A helical minibinder against a Sphingobacterium lipocalin-like protein

The starting design is an 84-residue helical minibinder that lies across strands and loops of a lipocalin-like domain-containing protein from Sphingobacterium. All structures and outcomes here are computed, with effects on binding inferred from predicted complexes rather than measured.

Target sequence: MKKAVYIMIIFVGFILSGCNKDEASKPIFEFSKDNIKQTGWKGTLRVNFKDETNEKEISLLFLDDKVGRYEYEKTQTGGFDYDVEGKLLRIWGLQSNKLEGDWMVVEFAENKLILKDELYSEQYNKTLELTRDY

Starting binder sequence: DLEEKATGIIDSLRELYKLSEKKPSLIGEYFSEAQLQSKIDRLEKILKEGKESGKFSKKKIKKIKRYLRIAKELSAELRALENQ

Predicted structure:
């Protein structure tokens, strides 16, 4: 039984167990619609299904507090609807598109945004690793 | 695609259910009420699509319905914890 593993599996840099808890929460940039609207990001979308991994380059543009635009490298562009509640980024309004999902914000900093969907599933999970573009 | 999405959600709910049995006061640290409701909504959509397309066996449909019931009970438990 690995009790410490459930906090260390994915977010080693997220949890600090020291008595100096000033770095907890990382309040510098709260993930919110106000902080991500009119921002652009680029990076990769990685999808793991069982023993297969598929990775694509992707750009995201959050146009306002409800709508965004995506572009897979040179193949497909389109719009999406989104909403933010706490550390949850919900993306929908797509059809047969791996960008659709409930993305947990794992890391949000000035120039970095890491999101994971189905974080606790070893069989099927998705990761967005993004760097600020605008 | 339906199978992949169902697998991910069911796995996530299974892990939360395990936590709720051992340390129920901690479920809110793993999932917010919003995350859990979103998983319920998505799994309901997946169930509907899988039934209409004929892609899910009766056994798979029964399993998904079971996890939907579990998720809704966990959602109520989370809400009760927040109202203390």
């Amino acid at each position: 039984m690995k009790k410490a593993v459930y906090i260390m599996i994915i977010f080693v840099g997220f949890i600090l167990s020291g008595c100096n808890k000033d770095e907890a929460s990382k309040p510098i940039f709260e993930f919110s619609k106000d902080n991500i609207k009119q921002t652009g990001w680029k990076g990769t979308l990685r999808v793991n299904f069982k023993d297969e991994t598929n990775e694509k380059e992707i750009s995201l543009l959050f146009l306002d507090d409800k709508v965004g635009r995506y572009e897979y490298e040179k193949t497909q562009t389109g719009g999406f609807d989104y909403d933010v509640e706490g550390k949850l980024l919900r993306i929908w309004g797509l059809q047969s598109n791996k960008l659709e999902g409930d993305w947990m914000v794992v890391e949000f900093a000035e120039n970095k945004l890491i999101l994971k969907d189905e974080l606790y599933s070893e069989q099927y999970n998705k990761t967005l690793e993004l760097t600020r573009d605008y | 695609d339906l199978e992949e999405k169902a697998t991910g959600i069911i796995d996530s709910l299974r892990e939360l259910y395990k936590l709720s049995e051992k340390k129920p006061s901690l479920i809110g640290e793993y999932f917010s009420e919003a995350q859990l409701q979103s998983k319920i909504d998505r799994l309901e959509k997946i169930l509907k699509e899988g039934k209409e397309s004929g892609k899910f066996s009766k056994k798979k449909i029964k399993k998904i319905k079971r996890y939907l019931r579990i998720a809704k009970e966990l959602s109520a438990e989370l809400r009760a914890l927040e109202n203390q």

The binder's first helix runs past the target's Phe49 and the loop from Glu118 to Gln123, with binder Asp11 and Ser12 making hydrogen bonds to that loop. Binder Tyr30 and Phe31 rest against target Tyr120. The third helix crosses the strands, where binder Lys39, Arg42 and Lys45 meet an acidic patch formed by the target's Glu100, Asp102, Asp117 and Glu118. Each round makes substitutions in the binder and is compared with the working design, the best one up to that point.

Round 1 makes p.Lys5Met in the first helix, a predicted gain. Lys5 only grazes target Tyr124, whereas methionine settles against the ring, probably because an uncharged, flexible side chain suits an aromatic surface. The third helix also adjusts: binder Gln35 takes over from Ser38 in hydrogen bonding to target Asp102, and binder Arg42 moves away from the like charge of target Arg90 while losing a hydrogen bond to the target's Ile91 backbone. Met5 enters the working design.

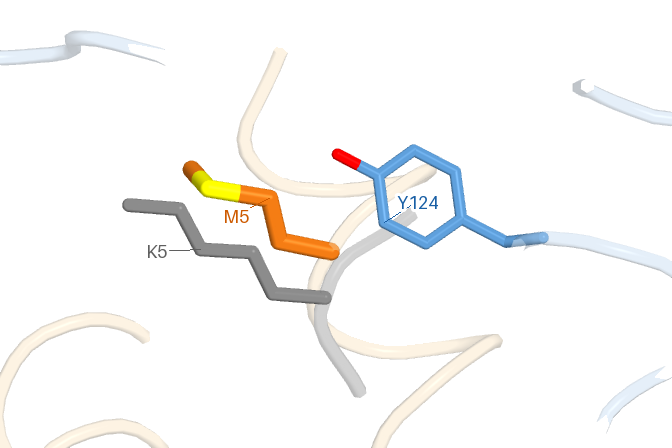
The p.Lys5Met substitution beside target Tyr124, with the old side chain in gray, the new one in orange and target residues in blue. Only one of the repeated predictions is pictured each time, with dashes for its possible hydrogen bonds; only those that persist from model to model count as bonds in the text.

Round 2 pairs p.Ser32Met with p.Arg42His, and the variant scores below the working design. Position 32, in a loop, trades a glancing contact with target Leu88 for one with target Ile7. On the third helix, Arg42 forms salt bridges with the target's Asp102, Asp117 and Glu118, but the shorter, mostly neutral histidine only brushes Glu100, Gly101 and Asp102. The binder shifts, losing its contacts with target Tyr120 through Tyr30 and with Leu88 through Gln35. The missing charge is the likelier cause, though the pair is not separated. Neither is kept.

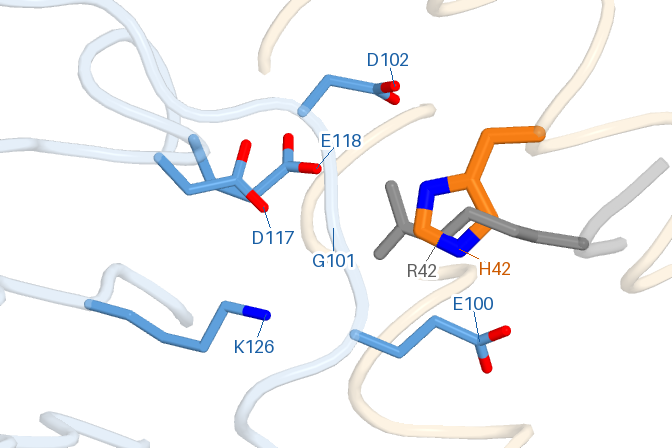
The p.Arg42His substitution with target Glu100, Gly101, Asp102, Asp117, Glu118 and Lys126.

Round 3 tries p.Ile9Phe and gives a large predicted loss. Ile9, on the first helix, just reaches target Glu118, and with phenylalanine the binder can no longer be placed reliably. So light a contact does not explain the result, although the ring may crowd the interface or disturb the binder's own core. Ile9 stays.

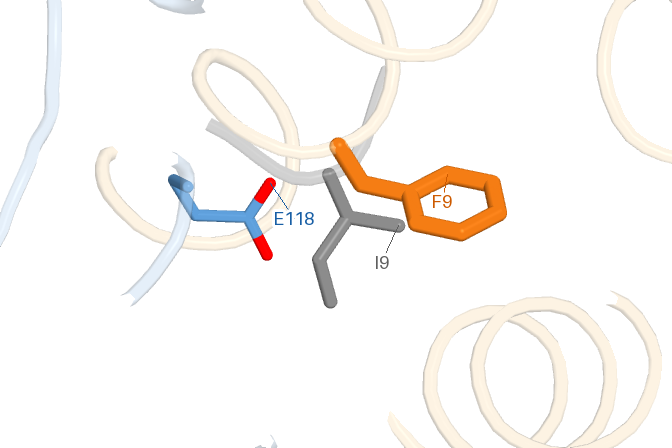
The p.Ile9Phe substitution near target Glu118.

With p.Gly8Ala and p.Asp11Ser, round 4 is expected to yield a much weaker binder. Gly8 lies close to the target's Glu118, Ser121 and Tyr124, while Asp11, a helical turn along, hydrogen bonds to Ser121 and Gln123. The variant has no dependable docking arrangement. An added methyl group in a tight spot and a shortened polar side chain could both contribute, and the pair is dropped.

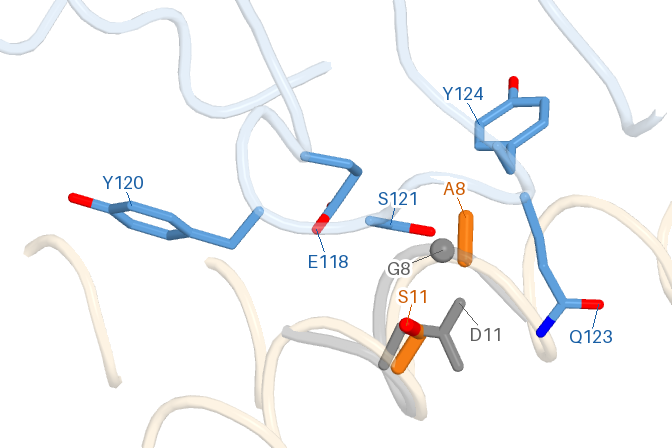
The p.Gly8Ala and p.Asp11Ser variant laid onto the working design's pose, with target Glu118, Tyr120, Ser121, Gln123 and Tyr124.

Round 5 introduces p.Glu15Ala, which scores about level with the working design. Glu15, on the first helix, leans on target Tyr120, while alanine makes no lasting contact with the target. Elsewhere, binder Asp41 picks up a salt bridge to target Arg90. Either the glutamate contributes little or the new pairing offsets its removal. The working design is unchanged.

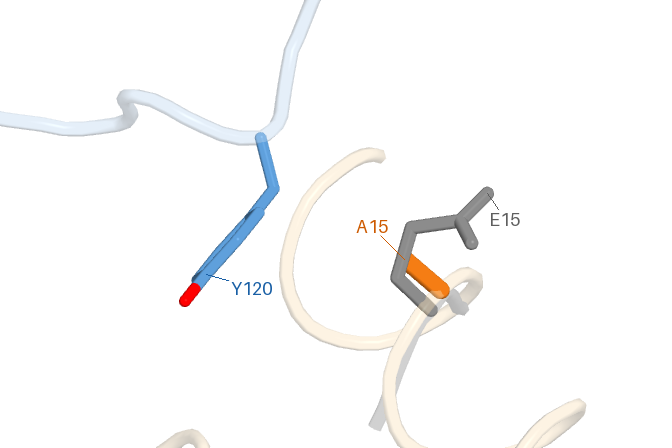
The p.Glu15Ala substitution beside target Tyr120.

In round 6, p.Gly8Ala comes with p.Glu33Lys, and the predicted loss is large. Again the model cannot settle on a complex. Glu33, on the third helix, has no consistent target contact to lose, so suspicion falls on the alanine shared with round 4, although the charge reversal could act indirectly. Both are discarded.

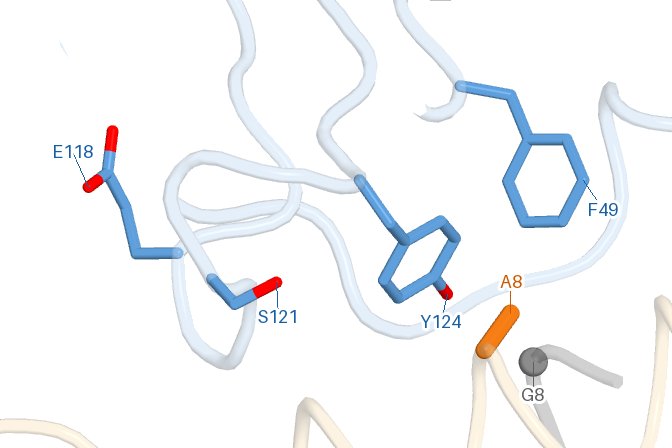
The p.Gly8Ala substitution among target Phe49, Glu118, Ser121 and Tyr124.

Round 7 takes p.Asp11Ser alone, and it is expected to be a weaker binder. Serine keeps the hydrogen bond to target Ser121 but gives up the one to Gln123, along with aspartate's close fit against Ser121. Binder Lys39 also loses its salt bridge to target Asp117. The branched carboxylate seems able to span the loop in a way a hydroxyl cannot. This loss is milder than in round 4, suggesting that Ala8 added to the damage there. Asp11 is retained.

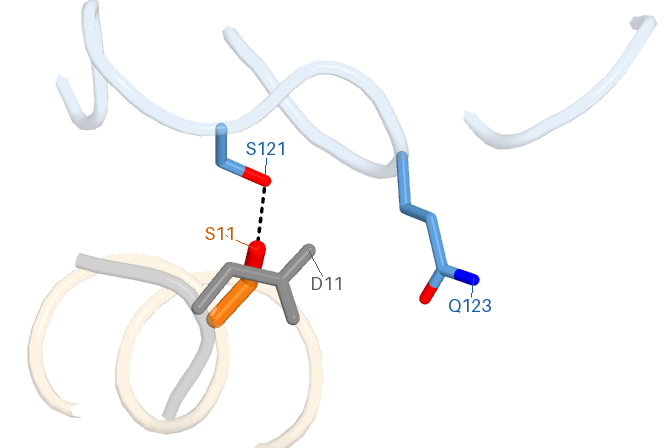
The p.Asp11Ser substitution with target Ser121 and Gln123.

Round 8 combines p.Ser38Pro and p.Lys39Glu, scoring far below the working design. Ser38 sits against the target's Arg90 and Asp102, and Lys39 forms salt bridges with Asp102, Asp117 and Glu118. No trustworthy complex emerges for the variant. Proline tends to break a helix, and glutamate would face a cluster of like charges, so either could be responsible. Neither goes forward.

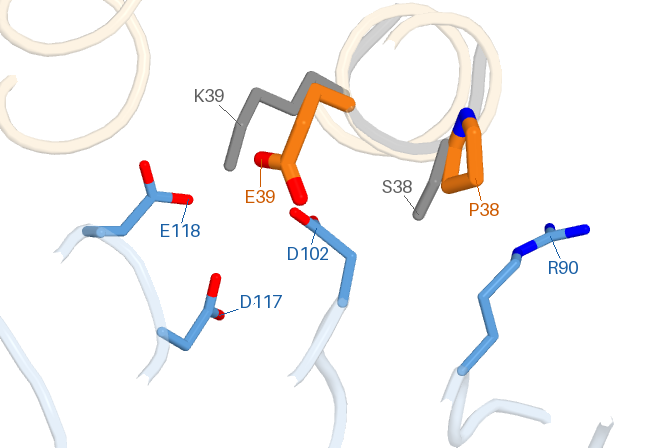
The p.Ser38Pro and p.Lys39Glu variant laid onto the working design's pose, with target Arg90, Asp102, Asp117 and Glu118.

Round 9 joins p.Ile9Phe to p.Arg42Gln, for a large predicted loss. The binder's placement is again uncertain. Glutamine cannot reproduce arginine's salt bridges to the acidic patch, but Phe9 had the same effect alone, so this round says little about position 42. The pair is set aside.

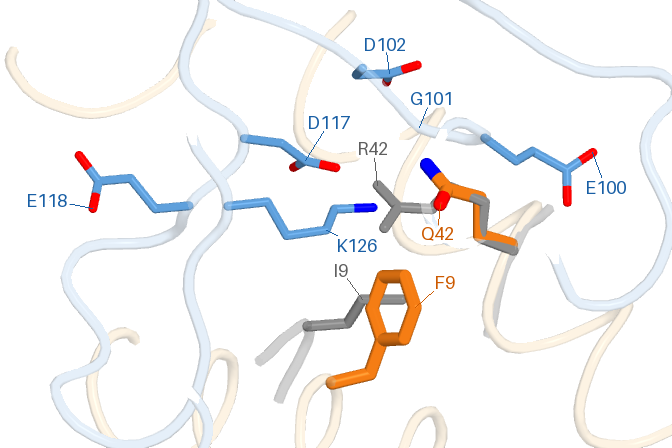
The p.Ile9Phe and p.Arg42Gln substitutions with target Glu100, Gly101, Asp102, Asp117, Glu118 and Lys126.

Round 10 brings p.Glu4His and p.Glu15Phe, and the result is expected to be a stronger binder. His4 keeps glutamate's contacts with the target's Phe49 and Tyr124 but gives up its salt bridge to Lys98. Phe15, like the glutamate before it, lies against target Tyr120. At both positions a ring replaces an acid beside aromatic residues, which plausibly improves the fit and reduces negative charge near an acidic surface. The credit cannot be divided, and both join the working design.

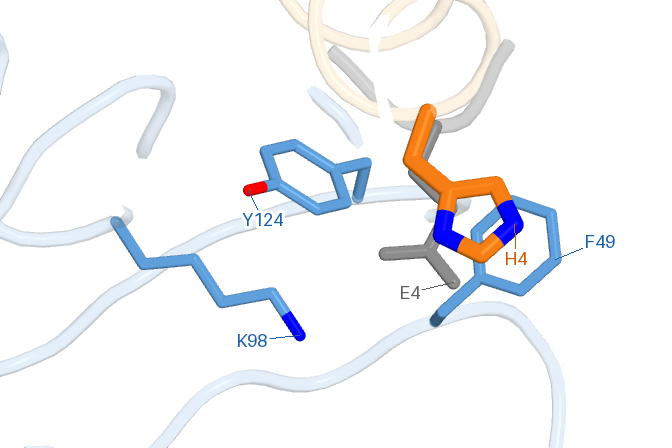
The p.Glu4His substitution with target Phe49, Lys98 and Tyr124.

Round 11 makes p.Gln35Met and p.Ser38Ala on the third helix, a large predicted gain. Met35 forgoes glutamine's hydrogen bond to target Asp102, but stays against Leu88 and Asp102 and extends to Met104. Ala38 occupies serine's place by the target's Arg90 and Asp102. Nearby, binder Phe31 now meets target Met104, Ala34 touches target Glu85, and the Tyr30 backbone hydrogen bonds to target Tyr120. Binder Met5 loses its hold on target Tyr124, and Arg42 its salt bridges to Asp117 and Glu118. A more continuous hydrophobic patch, perhaps helped by alanine's preference for helices, is a reasonable explanation for the pair's effect. Both are carried forward.

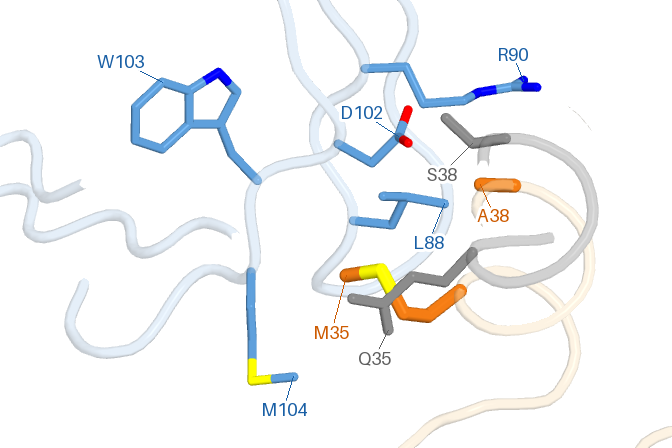
The p.Gln35Met and p.Ser38Ala substitutions with target Leu88, Arg90, Asp102, Trp103 and Met104.

Round 12, with p.Lys39Asp and p.Arg42Ala, scores far below the new working design. In that design Lys39 pairs with the target's Asp102, Asp117 and Glu118 and bonds to the Asp102 backbone, while Arg42 pairs with Glu100 and Asp102 and bonds to the backbone of Ile91 and Gly101. The variant finds no reliable position, as might be expected when both positive charges go and an acid arrives. The basic residues stay.

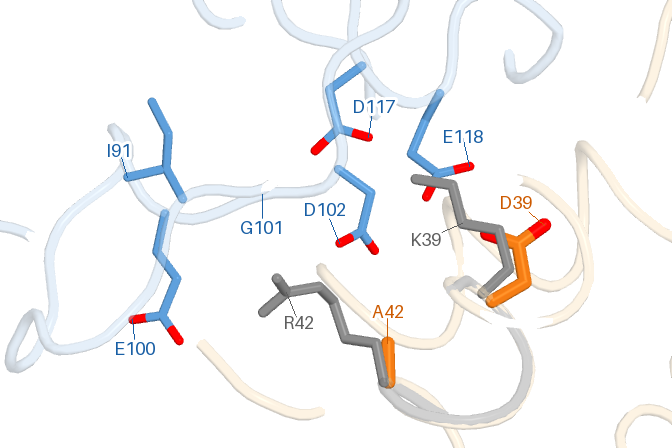
The p.Lys39Asp and p.Arg42Ala variant laid onto the working design's pose, with target Ile91, Glu100, Gly101, Asp102, Asp117 and Glu118.

Round 13 tests p.His4Leu with p.Ser12Trp, and the predicted loss is large. His4 lies against the target's Phe49 and Tyr124, and Ser12 hydrogen bonds to Glu118. The variant's docking is too uncertain to read new contacts from. Tryptophan in place of a small hydrogen-bonding residue looks the more disruptive change, but leucine cannot be cleared. Neither is adopted.

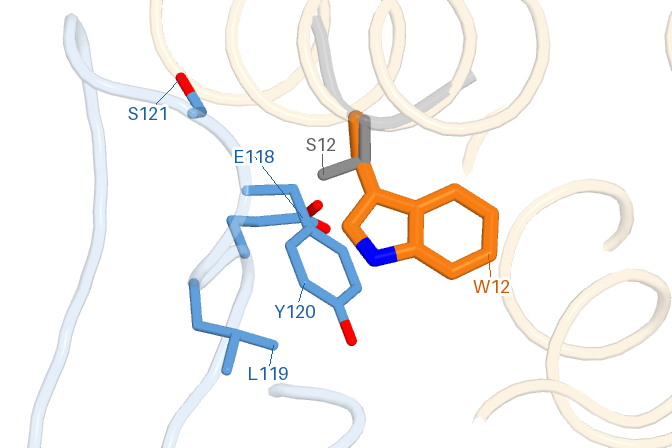
The p.Ser12Trp substitution, with the variant laid onto the working design's pose beside target Glu118, Leu119, Tyr120 and Ser121.

Round 14 makes p.Gly8Glu alone, which is expected to bind far more weakly. Where glycine lets the first helix approach the target's Glu118, Ser121 and Tyr124, glutamate leaves no convincing complex. Charge repulsion may contribute, but both alanine-containing variants fared similarly, so lack of room is the simpler shared explanation. Gly8 stays.

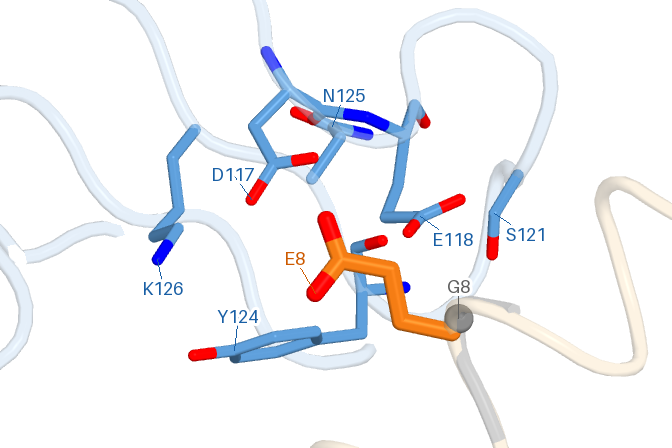
The p.Gly8Glu variant laid onto the working design's pose, with target Asp117, Glu118, Ser121, Tyr124, Asn125 and Lys126.

Round 15 couples p.Ile9Thr with p.Ala38Val and scores far below the working design. Thr9 turns a faint contact with target Glu118 into a hydrogen bond, and binder Arg42 regains a salt bridge to the same residue. Val38, however, touches target Asp102 without alanine's contact to Arg90. The binder also loses the hydrogen bonds from Tyr30 to target Tyr120 and from Lys39 to the Asp102 backbone, and Phe31 parts from target Met104. Branched valine may unseat the third helix, or threonine may loosen the binder's core. Both are rejected.

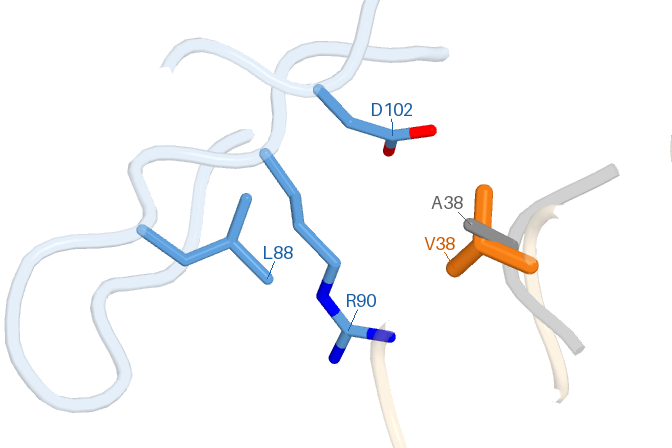
The p.Ala38Val substitution with target Leu88, Arg90 and Asp102.

Round 16 applies p.Asp11Glu and p.Lys39Arg, giving a large predicted loss. Asp11 hydrogen bonds to the target's Ser121 and Gln123, and Lys39 reaches into the acidic patch, but with the longer residues the binder has no well-defined placement. Both substitutions preserve charge, which suggests that length and shape matter at one or both sites. The pair is not kept.

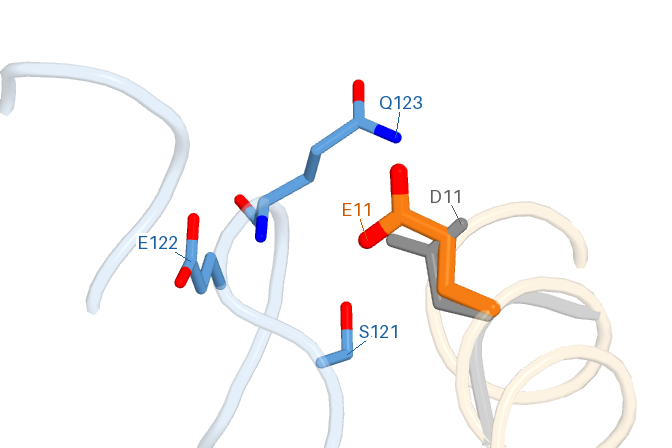
The p.Asp11Glu substitution, with the variant laid onto the working design's pose beside target Ser121, Glu122 and Gln123.

The best design overall comes from round 11 and carries p.Glu4His, p.Lys5Met, p.Glu15Phe, p.Gln35Met and p.Ser38Ala. It is expected to be a much stronger binder than the start, and its interface is predicted with confidence.

Final binder sequence: DLEHMATGIIDSLRFLYKLSEKKPSLIGEYFSEAMLQAKIDRLEKILKEGKESGKFSKKKIKKIKRYLRIAKELSAELRALENQ

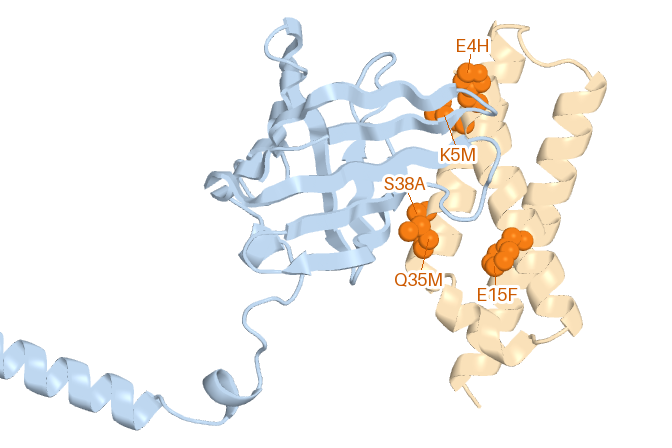
The whole final complex, with the target in pale blue, the binder in pale orange and side chains that differ from the start as orange spheres.

The predictions favor a binder that covers this target's aromatic and hydrophobic residues while supplying positive charge to its acidic patch. Binder His4 lies on target Phe49 and Tyr124, binder Phe15, Tyr30 and Phe31 gather around target Tyr120, and Met35 spans target Leu88 and Met104 beside a small Ala38. Methionine is favored over lysine at position 5, though its contact does not persist. Lys39 and Arg42 serve the acids around target Asp102, while Asp11 and Ser12 provide short polar side chains for the loop from Glu118 to Gln123.

The clearest things to avoid, each tested alone, are glutamate in place of Gly8, phenylalanine in place of Ile9 and serine in place of Asp11. Paired substitutions also argue, less directly, against even alanine at position 8, a longer acid at 11, bulk at 12, proline or valine at 38, and replacing Lys39 or Arg42, even with arginine in the case of Lys39.